Designing a minibinder against the quinol monooxygenase YgiN

The target is the quinol monooxygenase YgiN from Rhizobium, or possibly one domain of it. The site studied here spans helices, strands and a loop, and mixes hydrophobic side chains with arginines.

Target sequence: MLIAIVDFIVAPESRDAVVARLLQDSKAIRAMEGNLAFSPYVDPVDEKAVRVWHEWRDVEHFRAYTASEIFKQLGLVLRPLMKAPPVSRRMMSEVLETVA

Starting binder, 83 residues: SDELIEYIDELAEAVKEGDKLEIQILLKKIRKAVKNEVSPDKKDKAEDLMDEISWYYVVGGLESEENKNEILELIEELKKVVQ

Computed backbone of the complex, before any changes:
Amino acid sequence: MLIAIVDFIVAPESRDAVVARLLQDSKAIRAMEGNLAFSPYVDPVDEKAVRVWHEWRDVEHFRAYTASEIFKQLGLVLRPLMKAPPVSRRMMSEVLETVA
Amino acid sequence: SDELIEYIDELAEAVKEGDKLEIQILLKKIRKAVKNEVSPDKKDKAEDLMDEISWYYVVGGLESEENKNEILELIEELKKVVQ
Repeated sequence: MLIAIVDFIVAPESRDAVVARLLQDSKAIRAMEGNLAFSPYVDPVDEKAVRVWHEWRDVEHFRAYTASEIFKQLGLVLRPLMKAPPVSRRMMSEVLETVA
Repeated sequence: SDELIEYIDELAEAVKEGDKLEIQILLKKIRKAVKNEVSPDKKDKAEDLMDEISWYYVVGGLESEENKNEILELIEELKKVVQ
């Protein structure tokens, strides 16, 4: 599966609105074919930091997401709020074990 | 400036070729040139286009032909703004 981790910074006063928008869009993104996860996170110490963790079955499903209207609209909302260009890391991986 | 236009043209070629190292270098050079050289009445739009290019390039990547084409369209718009 593909794991993508997107990190970016926003003004501290914007972070709650950014998280709220990501939560709103996450429902539709999780319903997309091949999505395995999509979640926003905040750093407990750095009030500017936002992270998006998302997982896709393969690269082709990730490509379909990045070509989607949802991806475009999310970019239109988020990029004006970013204080610097985002950083993204993408990894091909497999789950070795899930322990509960 | 002519140097800024040259960087923008080089960026379009690097995107077409998928040359990720060259793209990274050129994005940094173009942001600096936009900040320092573009007139105040055009600077906000040029910076907005650079941020939009970064969204599609960094977050979307070059694996999608649709994202690549979007990046190339944004680069052409940037060139028009700074000319």

Every structure and outcome here comes from prediction, and none from measurement. Each round makes two replacements in the baseline, the best binder so far, and they carry forward only if the variant scores above it.

1. What happens with tryptophan in place of the binder's Ser54 and phenylalanine in place of Asn67? The variant scores below the baseline. Ser54, in helix 3, only grazes target Pro85, while Asn67, in helix 4, hydrogen-bonds to target Thr66. Phenylalanine's side chain cannot form those bonds, but the variant has no reliable modelled placement, and either replacement could be responsible.

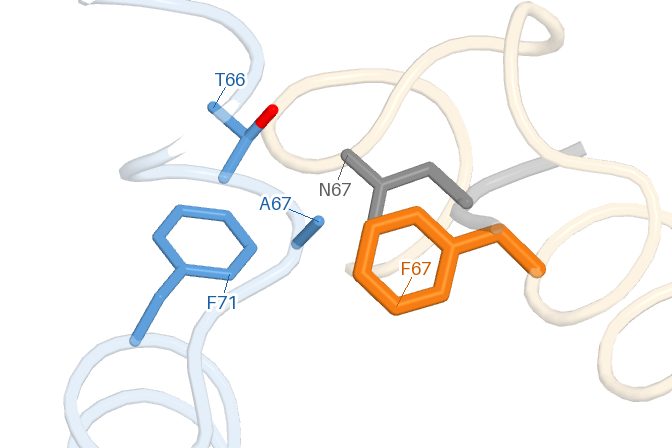
Phenylalanine in place of Asn67 near target Thr66, Ala67 and Phe71, with the old side chain gray, the new one orange and target residues blue. Throughout, dashed lines are the polar contacts of just the one model drawn; some don't hold up in repeat predictions, and the text doesn't count them.

2. How does the binder fare with leucine in place of Trp55 and glutamine in place of Val58? It scores far below the baseline. In helix 3, Trp55 lies against target Phe71, Leu74, Gly75, Leu78 and Met82, and Val58 against target Pro86, Val87 and Ser88. The variant finds no dependable position, perhaps because the smaller leucine and polar glutamine cover this largely nonpolar surface poorly.

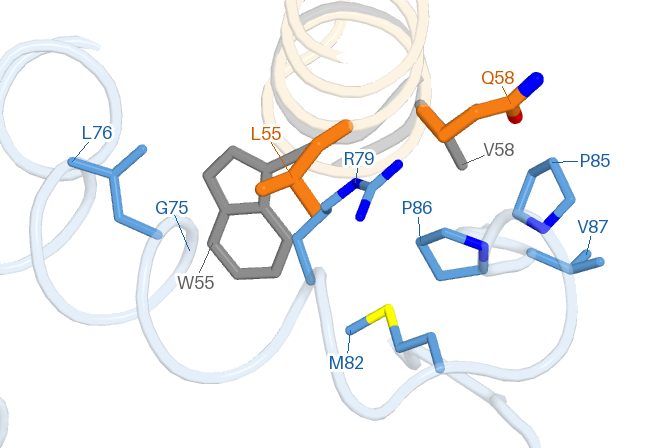
Leucine in place of Trp55 and glutamine in place of Val58, near target Gly75, Met82, Pro86 and Val87.

3. What about alanine in place of the binder's Arg31 and asparagine in place of Asp51? The pair scores about level with the baseline. Arg31, in helix 2, has only a faint contact with target Pro85, which alanine drops. Asn51, in helix 3, brushes target Arg79 as aspartate does, and also Met82. Neither original side chain seems to contribute much in this baseline.

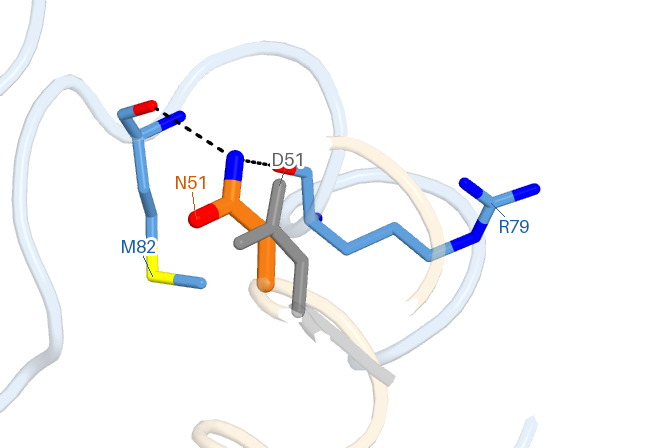
Asparagine in place of Asp51, beside target Arg79 and Met82.

4. What follows from glycine in place of the binder's Ala46 and tyrosine in place of Glu63? This design scores far above the baseline, and both replacements carry forward. Glu63, in a loop, makes a backbone hydrogen bond to target Arg63. Tyrosine rests against target Val59, Phe62, Arg63 and Arg90 and hydrogen-bonds to Arg90, a mixed surface suited to a ring with a polar tip. Binder position 46, in helix 3, has no lasting target contact either way, so tyrosine is the likelier cause, though it is not tested alone.

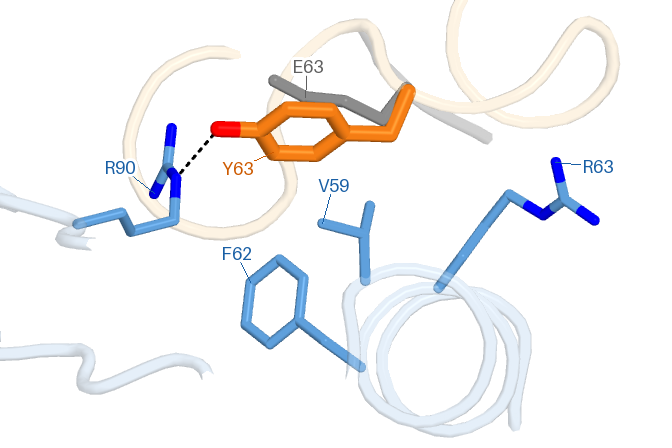
Tyrosine in place of Glu63, with target Val59, Phe62, Arg63 and Arg90.

5. Where does the binder land with phenylalanine in place of Arg31 and glycine in place of Ser64? It scores above the baseline and succeeds it. Position 31 trades contact with target Pro85 for a light touch on Arg79, while loop position 64 still skims target Arg63. Elsewhere, binder Asp51 gains a salt bridge and Ser54 a hydrogen bond, both to target Arg79. The benefit may therefore be indirect, through a shift in how helix 3 sits.

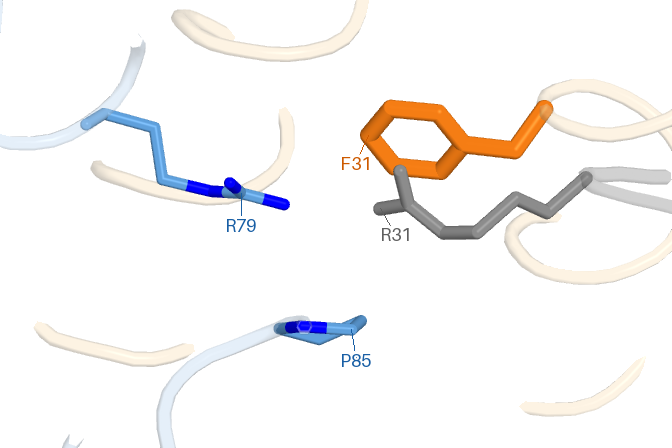
Phenylalanine in place of Arg31, near target Arg79 and Pro85.

6. What comes of glutamine in place of the binder's Glu3 and isoleucine in place of Val34? The result scores roughly even with the baseline. These positions, in helices 1 and 2, make no persistent target contact before or after, which probably explains why mild changes pass unnoticed.

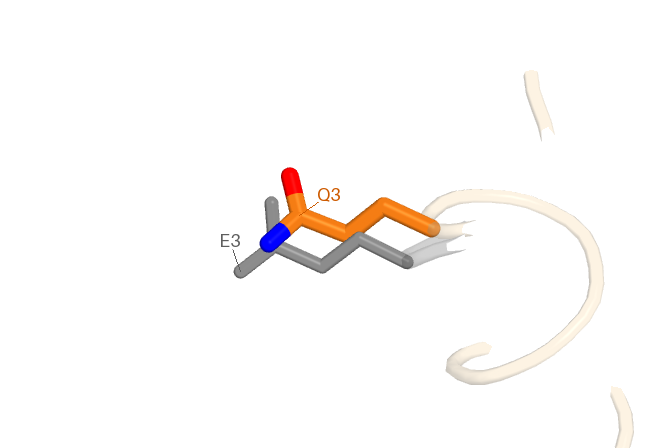
Glutamine in place of Glu3, with no target residue close enough to draw.

7. How about leucine in place of the binder's Met50 and valine in place of its Ile71? Together they score far below the baseline. Neither position, in helices 3 and 4, steadily meets the target, yet binder Tyr63 loses its hydrogen bond to target Arg90, and binder Trp55 and Tyr56 lose contact with target Arg79 and Lys72, respectively. Altered packing within the binder is a possible cause, but the contacts do not establish it.

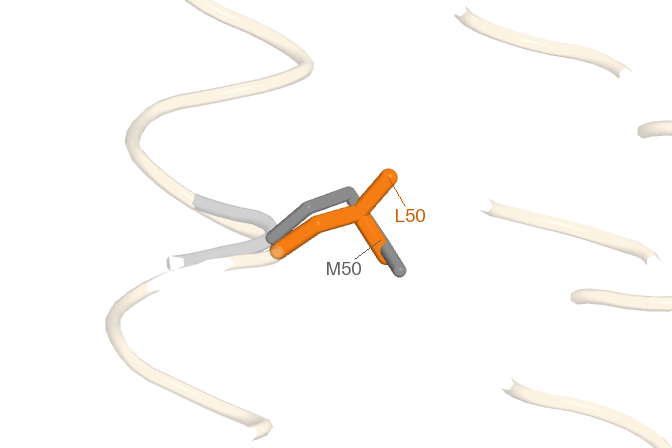
Leucine in place of Met50, with no target residue near enough to show.

8. What is the effect of isoleucine in place of the binder's Phe31 and serine in place of Gly64? The variant scores far below the baseline. Isoleucine gives up a marginal contact with target Arg79, and serine sits more firmly against target Arg63 than glycine does. These small differences do not explain so large a drop.

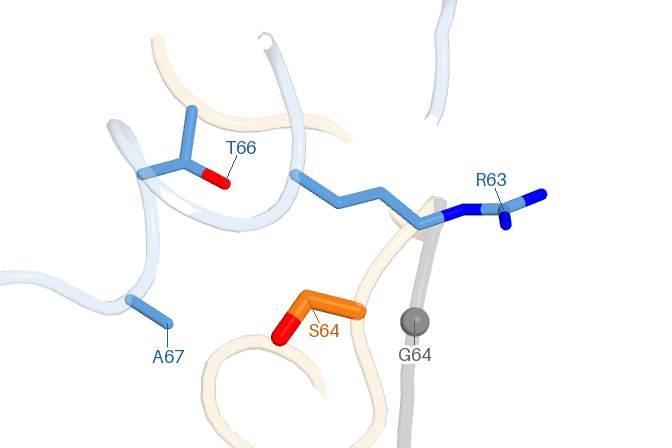
Serine in place of Gly64, near target Arg63, Thr66 and Ala67.

9. How does the binder respond to leucine in place of Trp55 and serine in place of its Val59? It scores far below the baseline. Binder Val59, in helix 3, nestles against target Val6, Phe71 and Pro86, next to the patch that the tryptophan covers. Both replacements remove hydrophobic bulk, a plausible reason why no convincing complex is predicted.

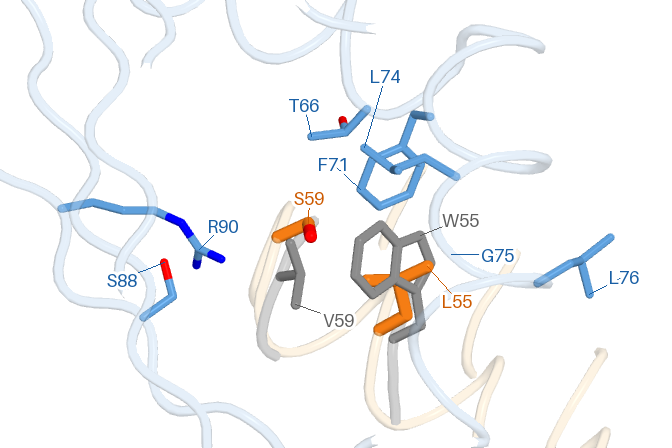
Leucine in place of Trp55 and serine in place of binder Val59, near target Phe71, Leu74, Gly75 and Arg90.

10. What results from phenylalanine in place of the binder's Tyr57 and glutamate in place of Tyr63? This pair scores far below the baseline. Tyr57, in helix 3, only grazes target Arg90, whereas Tyr63 lies against target Val59, Phe62, Arg63 and Arg90. The variant cannot be placed with confidence. Losing the ring at 63 fits round 4 as an explanation, though the missing hydroxyl at 57 may also matter.

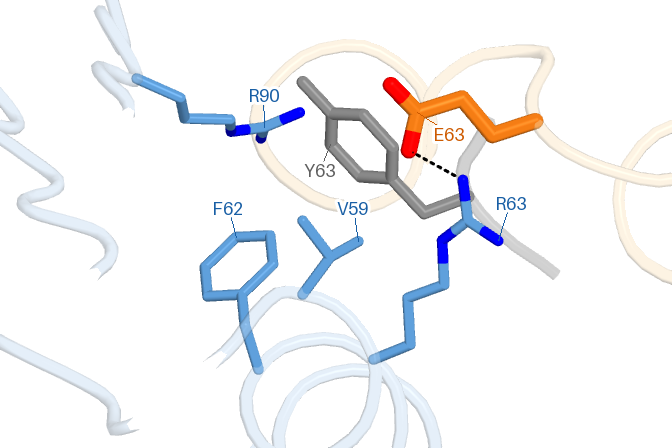
Glutamate in place of Tyr63, with target Val59, Phe62, Arg63 and Arg90.

11. What happens with glutamine in place of the binder's Asp51 and glutamate in place of Gly64? The design scores far below the baseline. Gln51 hydrogen-bonds to the backbone of target Met82, and Glu64 forms a salt bridge with target Arg63. However, target Arg79 loses its salt bridge to position 51 and its hydrogen bond to binder Ser54. Those losses, or a less flexible loop, may outweigh the new contacts.

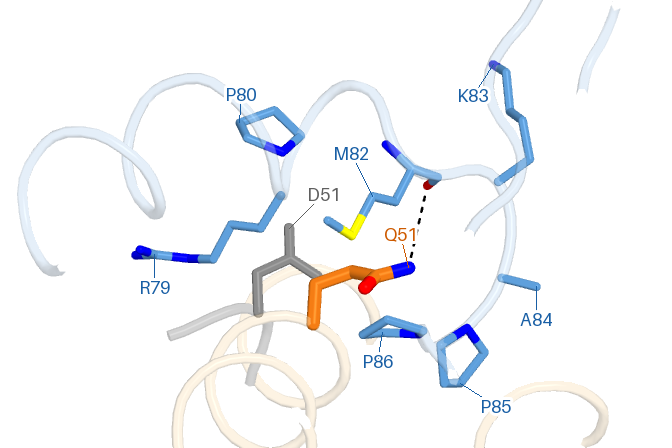
Glutamine in place of Asp51, near target Arg79, Pro80 and Met82.

12. How do arginine in place of the binder's Phe31 and threonine in place of Ser54 compare? They score about the same as the baseline, which stays. Arg31 and Thr54 lean on target Pro85 and Pro86, respectively, instead of Arg79, and binder Asp51 loses its salt bridge. The proline contacts may compensate, suggesting that this bridge is not indispensable.

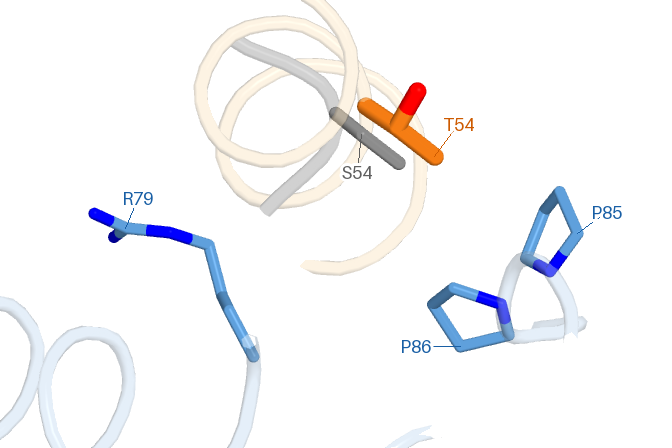
Threonine in place of Ser54, with target Arg79, Pro85 and Pro86.

13. What about methionine in place of the binder's Trp55 and tryptophan in place of Gly61? The combination scores far below the baseline. Methionine can match neither Trp55's broad ring nor its hydrogen bond to the backbone of target Phe71. Gly61, in the loop, just reaches target Arg90, and a large ring there might crowd the interface. The variant's modelled position is too uncertain to separate these possibilities.

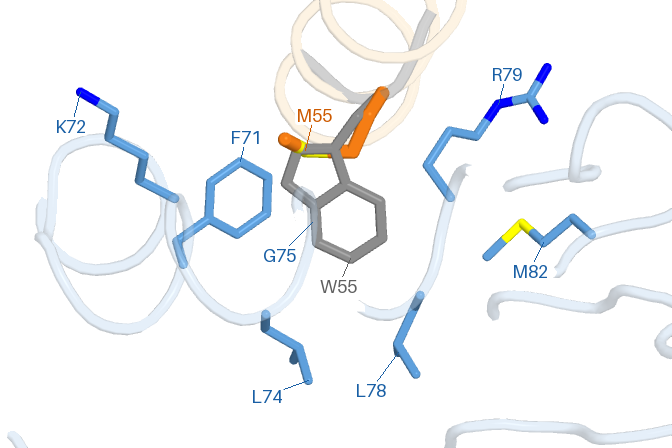
Methionine in place of Trp55, laid onto the earlier design's pose, with target Phe71, Leu74, Leu78 and Met82.

14. Where does the binder stand with proline in place of Asp51 and methionine in place of Trp55? It scores far below the baseline. Proline removes the charge that pairs with target Arg79 and may distort helix 3, while methionine offers less surface to target Phe71, Leu74 and Leu78. Either could explain why the prediction yields no trustworthy arrangement.

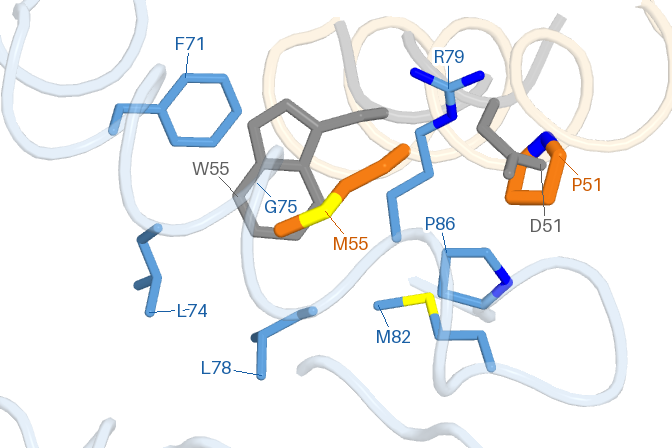
Methionine in place of Trp55 and proline in place of Asp51, near target Phe71, Leu78, Arg79 and Met82.

15. What follows from leucine in place of the binder's Glu66 and glutamate in place of Asn67? The variant scores above the baseline, and both helix 4 replacements are kept. Glu66 rests on target Ala67, whereas leucine only brushes target Ala67 and Arg63. Position 67 exchanges a hydrogen bond to target Thr66 for a salt bridge with target Arg63. That charge pairing plausibly drives the gain, although leucine's share is unknown.

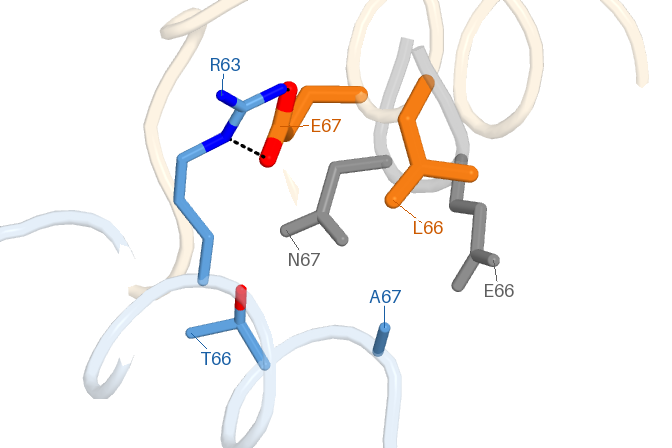
Glutamate in place of Asn67 and leucine in place of Glu66, with target Arg63, Thr66 and Ala67.

16. How does the binder fare with phenylalanine in place of Trp55 and asparagine in place of Glu67? It scores far below the baseline, and its placement becomes unreliable. Phenylalanine is smaller and lacks the ring NH that can bond to target Phe71's backbone, while asparagine cannot form a salt bridge with target Arg63. Earlier baselines dock with Asn67, so losing tryptophan is probably the larger problem.

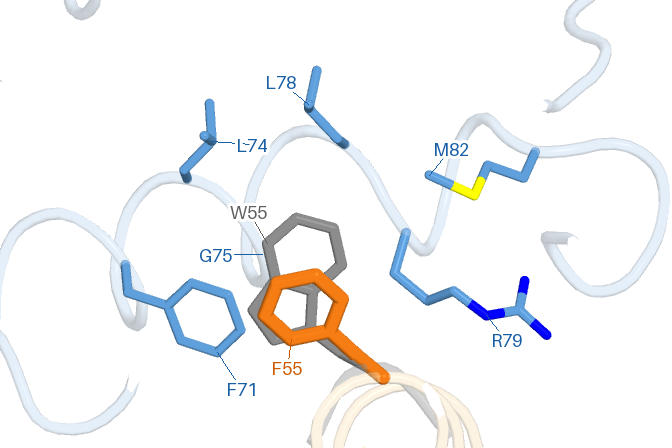
Phenylalanine in place of Trp55, laid onto the earlier design's pose, with target Phe71, Leu74, Leu78 and Met82.

17. What comes of tryptophan in place of the binder's Val58 and phenylalanine in place of Gly60? The pair scores far below the baseline. Val58 sits against target Pro86 and makes a backbone hydrogen bond to target Arg90, and Gly60, also in helix 3, lightly touches target Phe62, Thr66, Phe71 and Arg90. No clear bound arrangement emerges, possibly because there is too little room for large rings.

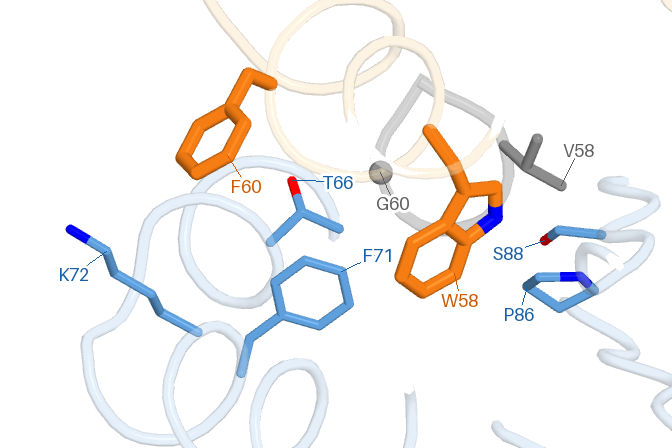
Tryptophan in place of Val58 and phenylalanine in place of Gly60, near target Thr66, Phe71, Pro86 and Ser88.

The best design overall comes from round 15 and carries Phe31, Gly46, Tyr63, Gly64, Leu66 and Glu67. It scores far above the starting binder, and its interface is predicted with confidence.

Final sequence: SDELIEYIDELAEAVKEGDKLEIQILLKKIFKAVKNEVSPDKKDKGEDLMDEISWYYVVGGLYGELEKNEILELIEELKKVVQ

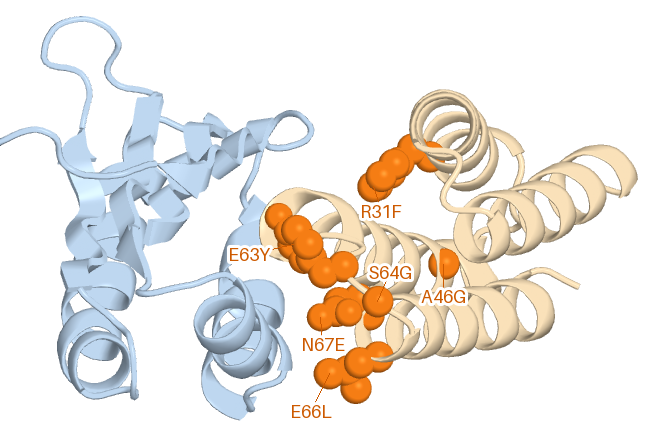
The whole final complex, with the target pale blue, the binder pale orange and side chains that differ from the start as orange spheres.

The predictions favor a binder with tryptophan at 55, covering the target's hydrophobic patch around Phe71, Leu78 and Met82, and compact nonpolar valines at 58 and 59 against target Pro86. They also favor tyrosine at binder position 63, against target Phe62 and Arg90, with glycine beside it at 64. Acidic side chains suit the flanking arginines: binder Glu67 pairs with target Arg63 and, seemingly less critically, binder Asp51 with target Arg79.

The same predictions argue against leucine, methionine or phenylalanine at binder position 55, polar side chains at 58 or 59, bulky rings at 58, 60 or 61, and changing Met50 and Ile71 together. Because every round pairs its replacements, each preference at a single position remains an inference.